Designing a nanobody against an archaeal MJ1316 domain

This site, on an archaeal MJ1316 RNA cyclic group end recognition domain-containing protein, sets positive charges and polar strand residues beside exposed hydrophobic side chains. A binder must cover the greasy patches while replacing the water it strips from the polar ones. Every structure and outcome here is a computational prediction, and none comes from an assay.

Target sequence: MRPVQDVLNQIKWDKKIKPEEYTIEYRDFGKLTAIPYTAIKKIEGLFIIIEKNGEETNIPLHRIKIIKQKGEIIWQRSSAD

Starting nanobody: QVQLVETGGGLVQPGGSLKLSCAASGSTSGITEVGWYRQAPGKQRELVATMYYDGDIESEDSVKGRFTISRDNAKNTVYLQMNSLKPEDTAVYYCNAIDGRRGDYPYWGQGTQVTVSS

A model of the two together, with the target as the first chain:
């Protein structure tokens, strides 16, 4: 399985890719919350930084579970069990 | 605002055990996630195990069944019990605490060295 950081960087830097087609789903207090990829302000080490309600919020990379393109899963964390 | 201090690292033979402790002090009431990371020489820091606010635990596959994260809220202390240690577990181990009142801001300890070698 590809590290999620590699996928996030590919979406950021690959000029053939349209970032607006992508969503990130992350664990948010026991449930998945979806955000557009374009809400990511910065990828910083083991965390991403997003803007939420005018404030910066950190999301650890391990909380990211699913990445979709146009609604289709293109990356999923393999948390069996 | 939060200080984290790891203890319990050291030199141990393969197959041995260590228990790491992370004592938190300061304004800890906003902490919603605690965890352990490690960084081996020449590698990126990586998650070892984390405990969410609701008690759910996630661990890296390479340590499942061998390492156990736990927490003592009365002591503001997080533990990592490490069993069946292997040379590839050699790393500096860092405690992490995430402050949900500050936009999930991550606090880090200074790290404790774990060396697994004969």
């Amino acid at each position: 399985m590809r590290p999620v950081q590699d996928v996030l960087n590919q979406i950021k830097w690959d000029k053939k890719i349209k970032p607006e087609e992508y969503t990130i789903e992350y664990r948010d207090f026991g449930k998945l919350t979806a955000i557009p990829y374009t809400a990511i302000k910065k990828i910083e080490g083991l965390f991403i930084i997003i803007e939420k309600n005018g404030e910066e919020t950190n999301i650890p990379l391990h909380r990211i579970k699913i990445i979709k393109q146009k609604g289709e899963i293109i990356w999923q964390r393999s948390s069996a069990d | 605002q939060v200080q984290l201090v790891e203890t319990g690292g050291g030199l141990v033979q393969p197959g041995g055990s260590l228990k790491l402790s992370c004592a938190a002090s300061g304004s800890t009431s906003g902490i919603t996630e605690v965890g352990w990371y490690r960084q081996a020489p020449g590698k990126q820091r990586e998650l070892v195990a984390t405990m969410y606010y609701d008690g759910d635990i996630e661990s890296e596959d390479s340590v499942k069944g061998r390492f156990t994260i736990s927490r003592d809220n009365a002591k503001n202390t997080v533990y990592l019990q490490m069993n069946s240690l292997k040379p590839e577990d050699t790393a500096v181990y860092y405690c992490n605490a995430i402050d949900g009142r500050r936009g999930d801001y991550p606090y880090w300890g200074q790290g404790t060295q774990v060396t697994v070698s004969s």

Numbering is sequential along each chain, not an antibody scheme, and all substitutions are in the binder. Initially, binder D54 and D56 form salt bridges with target R27, E58 with target K65, and E33 and D104 with target R63. Binder framework and CDR3 residues cover target L46, F47 and P60.

1. With Y52→W in CDR2, the binder is predicted to bind much less strongly than the starting design. Y52 rests against target R27, whereas the mutant has no reliable binding arrangement. The larger indole may not fit here.

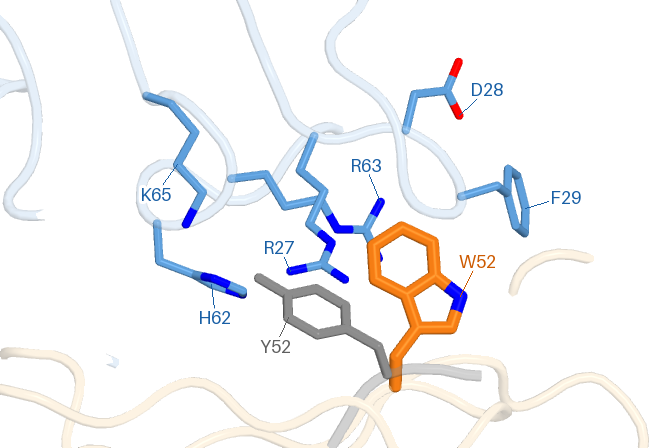
Y52→W near target R27, H62 and R63, with the old side chain gray, the new one orange and target residues blue. Only one of the repeated predictions is pictured each time, with dashes for its possible hydrogen bonds; some don't hold up in repeat predictions, and the text doesn't count them.

2. Consider T32→N in CDR1 with D54→E in CDR2. Predicted affinity rises. N32 grazes target F29 and R63, where threonine had no steady contact. E54 keeps the salt bridge to target R27 and, perhaps through its longer reach, also touches F29 and hydrogen-bonds to the G30 backbone. Binder Y53 joins it against F29. Neither substitution is isolated, and both carry forward.

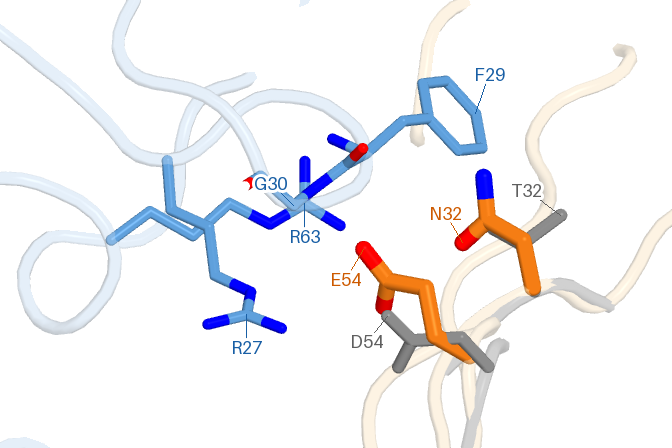
D54→E and T32→N near target R27, F29, G30 and R63.

3. In this model, E33→N in CDR1 appears to leave the binder much worse at binding than the best design so far. E33 hydrogen-bonds to target H62 and pairs with R63. The mutant cannot be placed reliably, suggesting that a shorter, neutral amide cannot do those jobs.

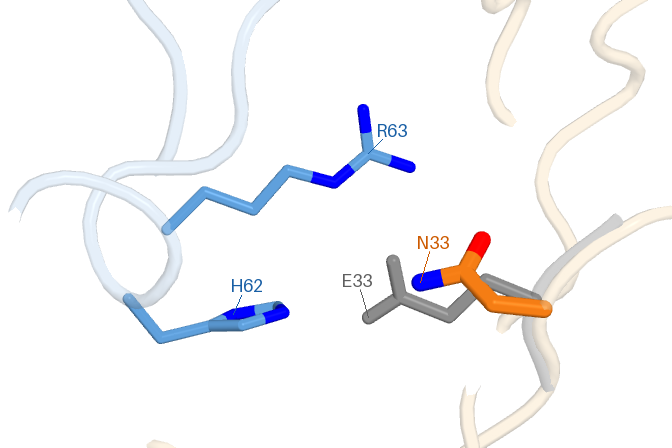
E33→N, laid onto the earlier pose, near target H62 and R63.

4. With D56→S in CDR2 and D104→Y in CDR3, the binder is expected to bind less strongly. S56 offers target R27 only a hydrogen bond. Y104 gives up the R63 salt bridge, instead hydrogen-bonding to target D28 and lying against N58, I59 and R63. Binder Y53 and E54 leave target F29. The new contacts apparently do not repay these losses.

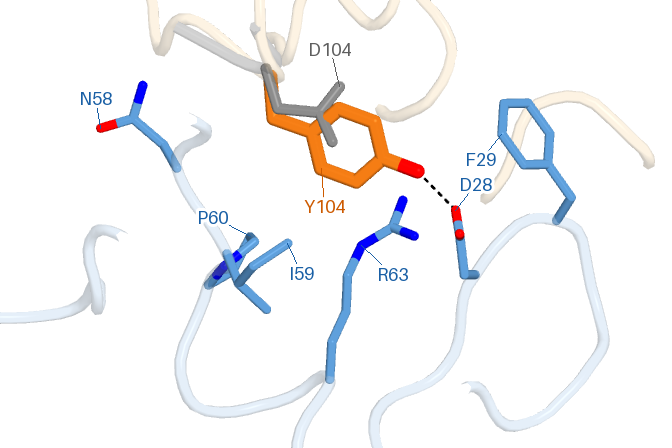
D104→Y near target D28, N58, I59 and R63.

5. Consider Y52→F with I98→A in CDR3. Predicted affinity falls sharply, and no dependable complex emerges. The first substitution removes a hydroxyl from the ring lying against target R27 and H62. The second trims the side chain covering target F47 and P60. Either could be responsible.

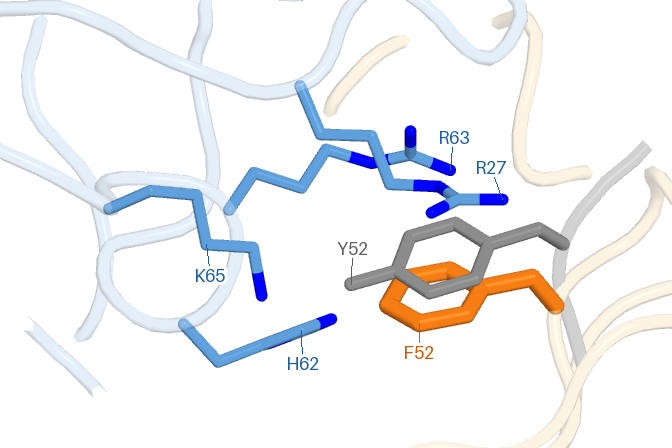
Y52→F near target R27, H62, R63 and K65.

6. In this model, E54→L, D56→Q, I57→Y and D104→E together appear to weaken binding. L54 loses steady contact, Q56 only hydrogen-bonds to target R27, and binder Y57 stays off the interface. E104 preserves aspartate's contacts with target N58 and R63. Losing both CDR2 salt bridges to R27 is the likeliest cost.

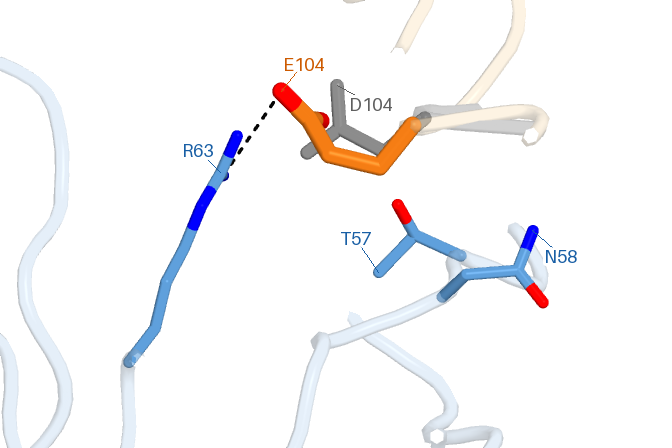
D104→E near target T57, N58 and R63.

7. Given E54→D, D56→G, D104→Y and P106→T, the binder is predicted to bind far less strongly. D54 keeps only its salt bridge to target R27, which G56 scarcely reaches. Y104 again trades target R63 pairing for a hydrogen bond to D28. T106 still meets target F47, but binder I98 leaves it, and binder G103 loses a hydrogen bond to target N58. The damage seems spread across both loops.

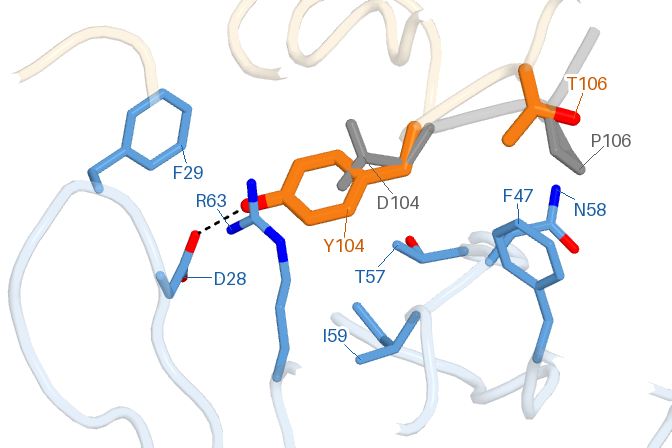
D104→Y and P106→T near target D28, F47, N58 and I59.

8. Consider E54→T, E58→Y, I98→W and D104→V. Computed affinity drops steeply, with no trustworthy placement on the target. The mutant removes acidic partners of target R27, K65 and R63 and enlarges the side chain facing F47 and P60, so no single cause can be assigned.

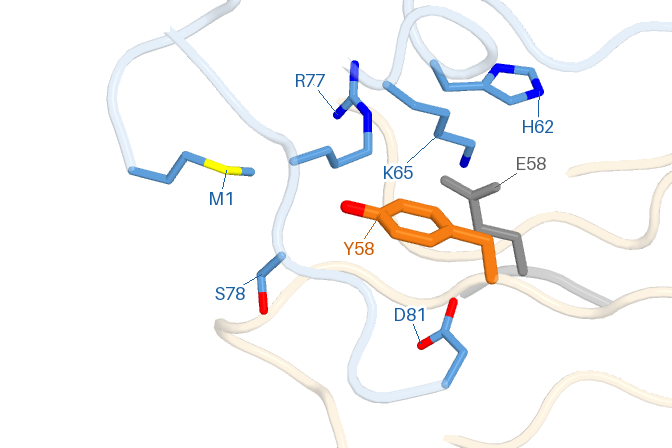
E58→Y near target H62, K65 and R77.

9. In this model, Y52→H with Y105→M in CDR3 appears to make binding much worse, and the binder's position becomes uncertain. Y105 only brushes target N58, while Y52 lies against target R27 and H62. That makes the smaller, more polar histidine the stronger suspect, though it is not tested alone.

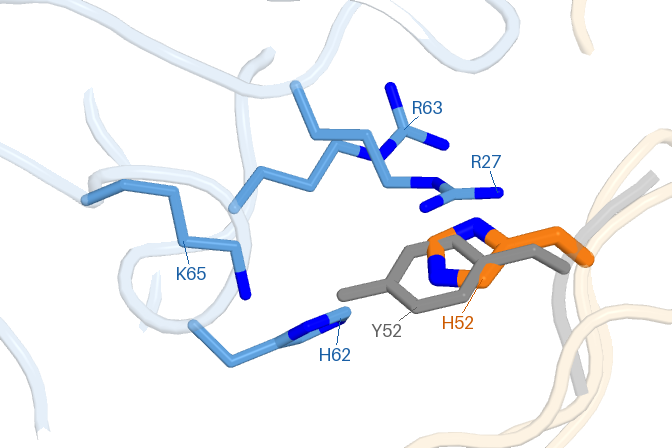
Y52→H near target R27, H62, R63 and K65.

10. With D104→N, the binder is predicted to bind more strongly. The salt bridge to target R63 goes, but N104 hydrogen-bonds to the target N58 backbone. Binder N32 now hydrogen-bonds to R63, and Y52 shifts from target H62 to R63, while E54 loses target F29 and G30. A neutral amide may suit this strand because it can donate hydrogen bonds and costs less to dehydrate. N104 joins N32 and E54 in the best design so far.

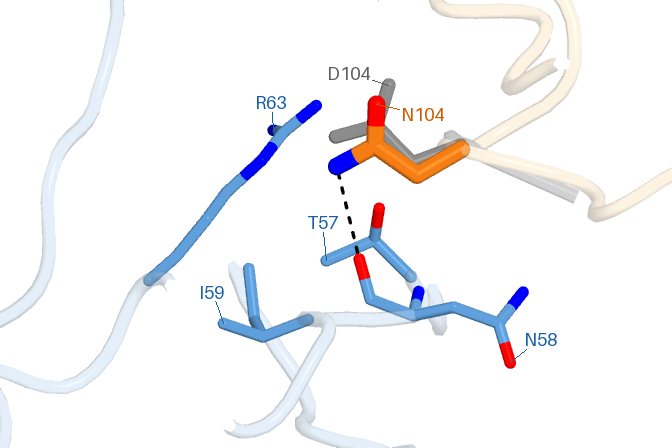
D104→N near target T57, N58, I59 and R63.

11. Consider E54→S with E58→Y, both in CDR2. Predicted affinity is lowered. S54 reduces the salt bridge with target R27 to a hydrogen bond. Y58 abandons target K65 to lie against H62 and R77, hydrogen-bonding to the latter. Binder Y52 picks up a hydrogen bond to K65, but the charge pairs seem to be worth more.

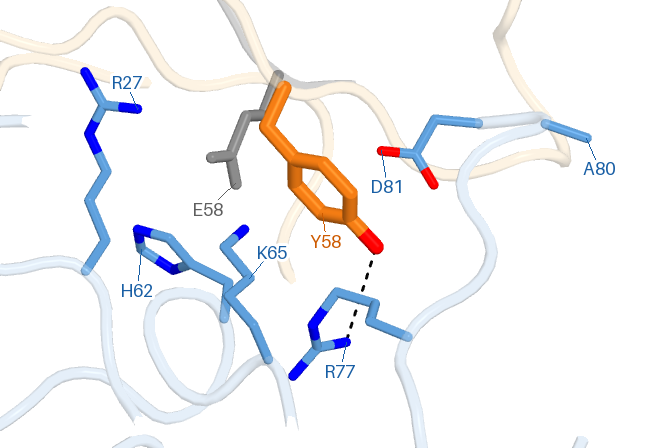
E58→Y near target H62, K65 and R77.

12. In this model, Y52→D appears to leave the binder worse at binding. Where tyrosine rested on target R27 and R63, aspartate pairs with R27 and touches F29. However, binder E54 and D56 both lose their R27 salt bridges, and Y37 loses its hydrogen bond to target H62. The extra acid seems to compete with its neighbors.

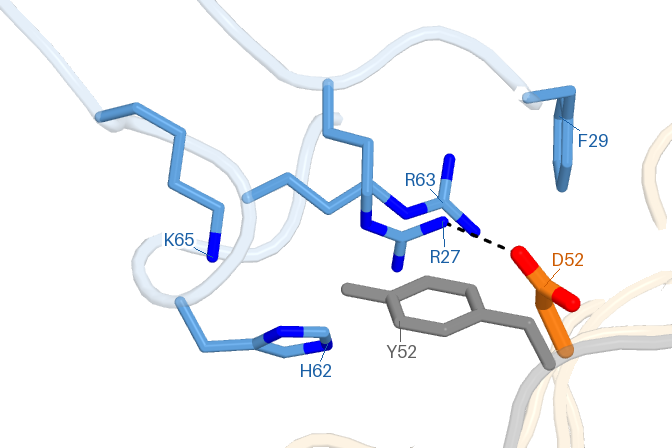
Y52→D near target R27, F29 and R63.

13. With E33→G, Y52→D, N104→S and Y105→I, the binder is expected to bind much less strongly. No credible complex forms, so the new contacts are unknown. Glycine cannot replace E33 against target H62 and R63, and Y52→D is already unfavorable alone, but the effects cannot be separated.

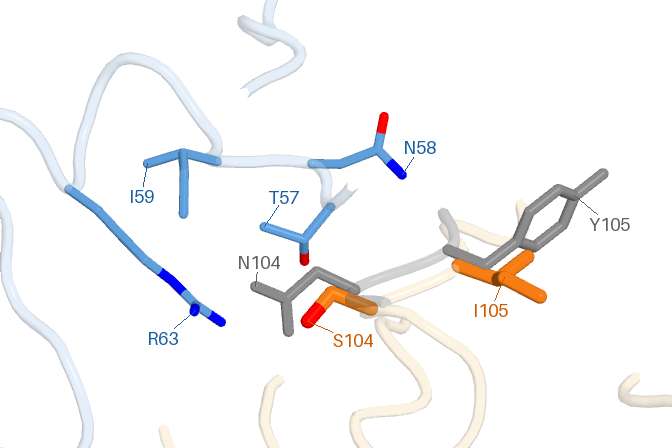
N104→S and Y105→I, laid onto the earlier pose, near target T57, N58 and R63.

14. Consider N104→S alone. Predicted affinity is greatly lowered. Serine keeps both the packing and the backbone hydrogen bond with target N58. Elsewhere, hydrogen bonds from binder N32 to target R63 and from binder G103 to target T57 disappear. Asparagine may help position its neighbors, but the contacts hardly explain so large a drop.

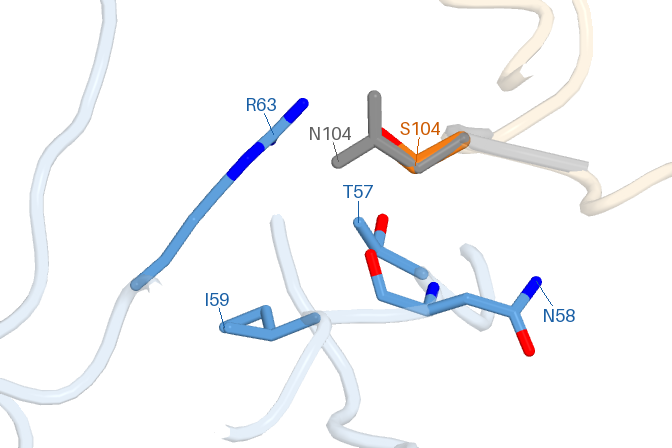
N104→S near target T57, N58 and R63.

15. In this model, E58→D with N104→Y appears to weaken binding greatly. D58 still pairs with target K65. Y104 reaches target D28 and spreads over F29, T57, N58, I59 and R63, but gives up the N58 backbone hydrogen bond. Binder N32 and G103 lose the same bonds as in the previous mutant, and W108 leaves target L46. The ring may displace the binder, although it is never tested alone.

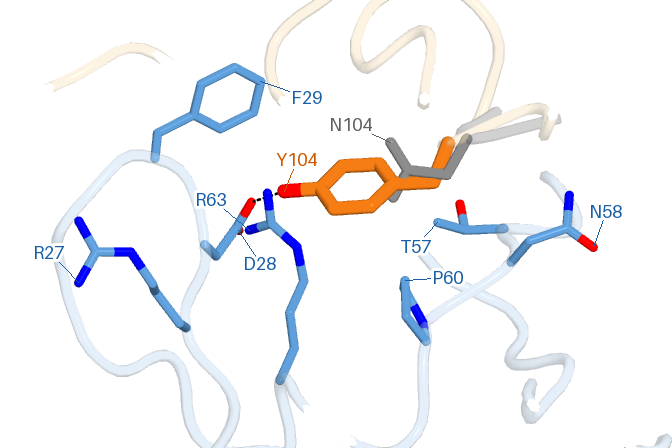
N104→Y near target D28, F29, N58 and R63.

16. Given T50→P, Y52→F, E58→Q and I98→T, the binder is predicted to bind far less strongly. P50, like threonine, only skims target H62. F52 keeps target R27 but loses R63, while T98 stays on target F47 and hydrogen-bonds to R63. Q58 lets go of target K65, and binder D56 no longer pairs with R27. Those lost salt bridges plausibly contribute.

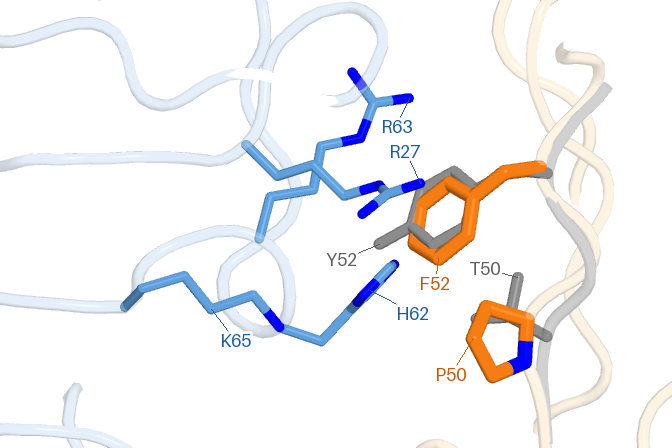
Y52→F and T50→P near target R27, H62 and R63.

17. Consider V34→T, I57→Y, G103→N and Y105→F. Predicted affinity is raised, and all four carry forward. Binder T34 and Y57 make no steady contact, and F105, like tyrosine, just brushes target N58. N103 keeps glycine's backbone bonds to target N58, swaps a hydrogen bond to T57 for packing, and adds one to E55. Binder I98 also regains target P60. N103 is the most plausible contributor, but no mutant isolates it.

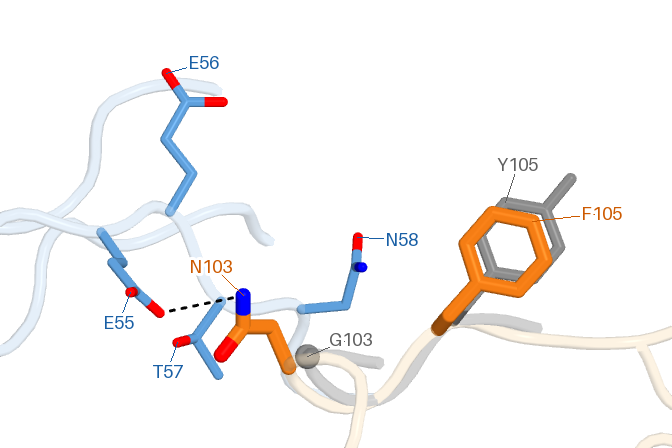
G103→N and Y105→F near target E55, T57 and N58.

This last mutant is the best design overall, with a confidently modelled interface and much stronger predicted binding than the start. It carries T32→N, V34→T, D54→E, I57→Y, G103→N, D104→N and Y105→F.

Final sequence: QVQLVETGGGLVQPGGSLKLSCAASGSTSGINETGWYRQAPGKQRELVATMYYEGDYESEDSVKGRFTISRDNAKNTVYLQMNSLKPEDTAVYYCNAIDGRRNNFPYWGQGTQVTVSS

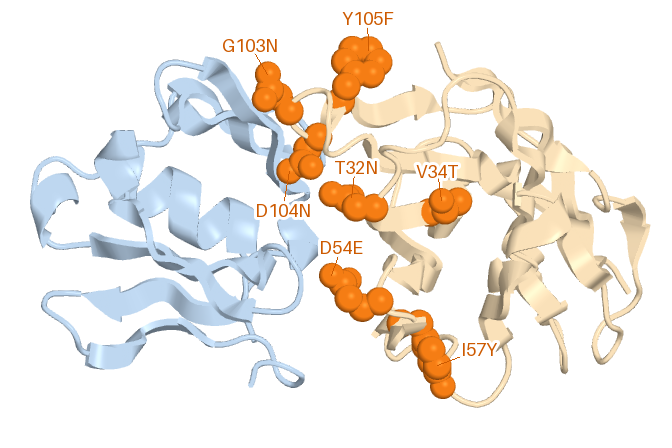
The final complex, with the target pale blue, the binder pale orange and side chains that differ from the start as orange spheres.

The predictions favor acidic side chains facing this target's basic patch: binder E33 at target H62 and R63, E54 and D56 at R27, and E58 at K65. Among these, E33 has the most direct support. Binder position 52 does best as tyrosine, resting against R27.

Along target E55 to N58, they favor neutral hydrogen bonding, with asparagine at binder 104 and, less certainly, at 103. Binder I98 and P106 supply nonpolar cover for target F47, with I98 also on P60. Binder Y37, R45 and W108 lie against target L46, though they are never varied.

The predictions argue against neutralizing the acids at binder 33, 54, 56 and 58, placing tryptophan or another acid at 52, and using serine or, probably, tyrosine at 104. A side chain that adds contacts of its own can still lower predicted affinity when its neighbors lose theirs.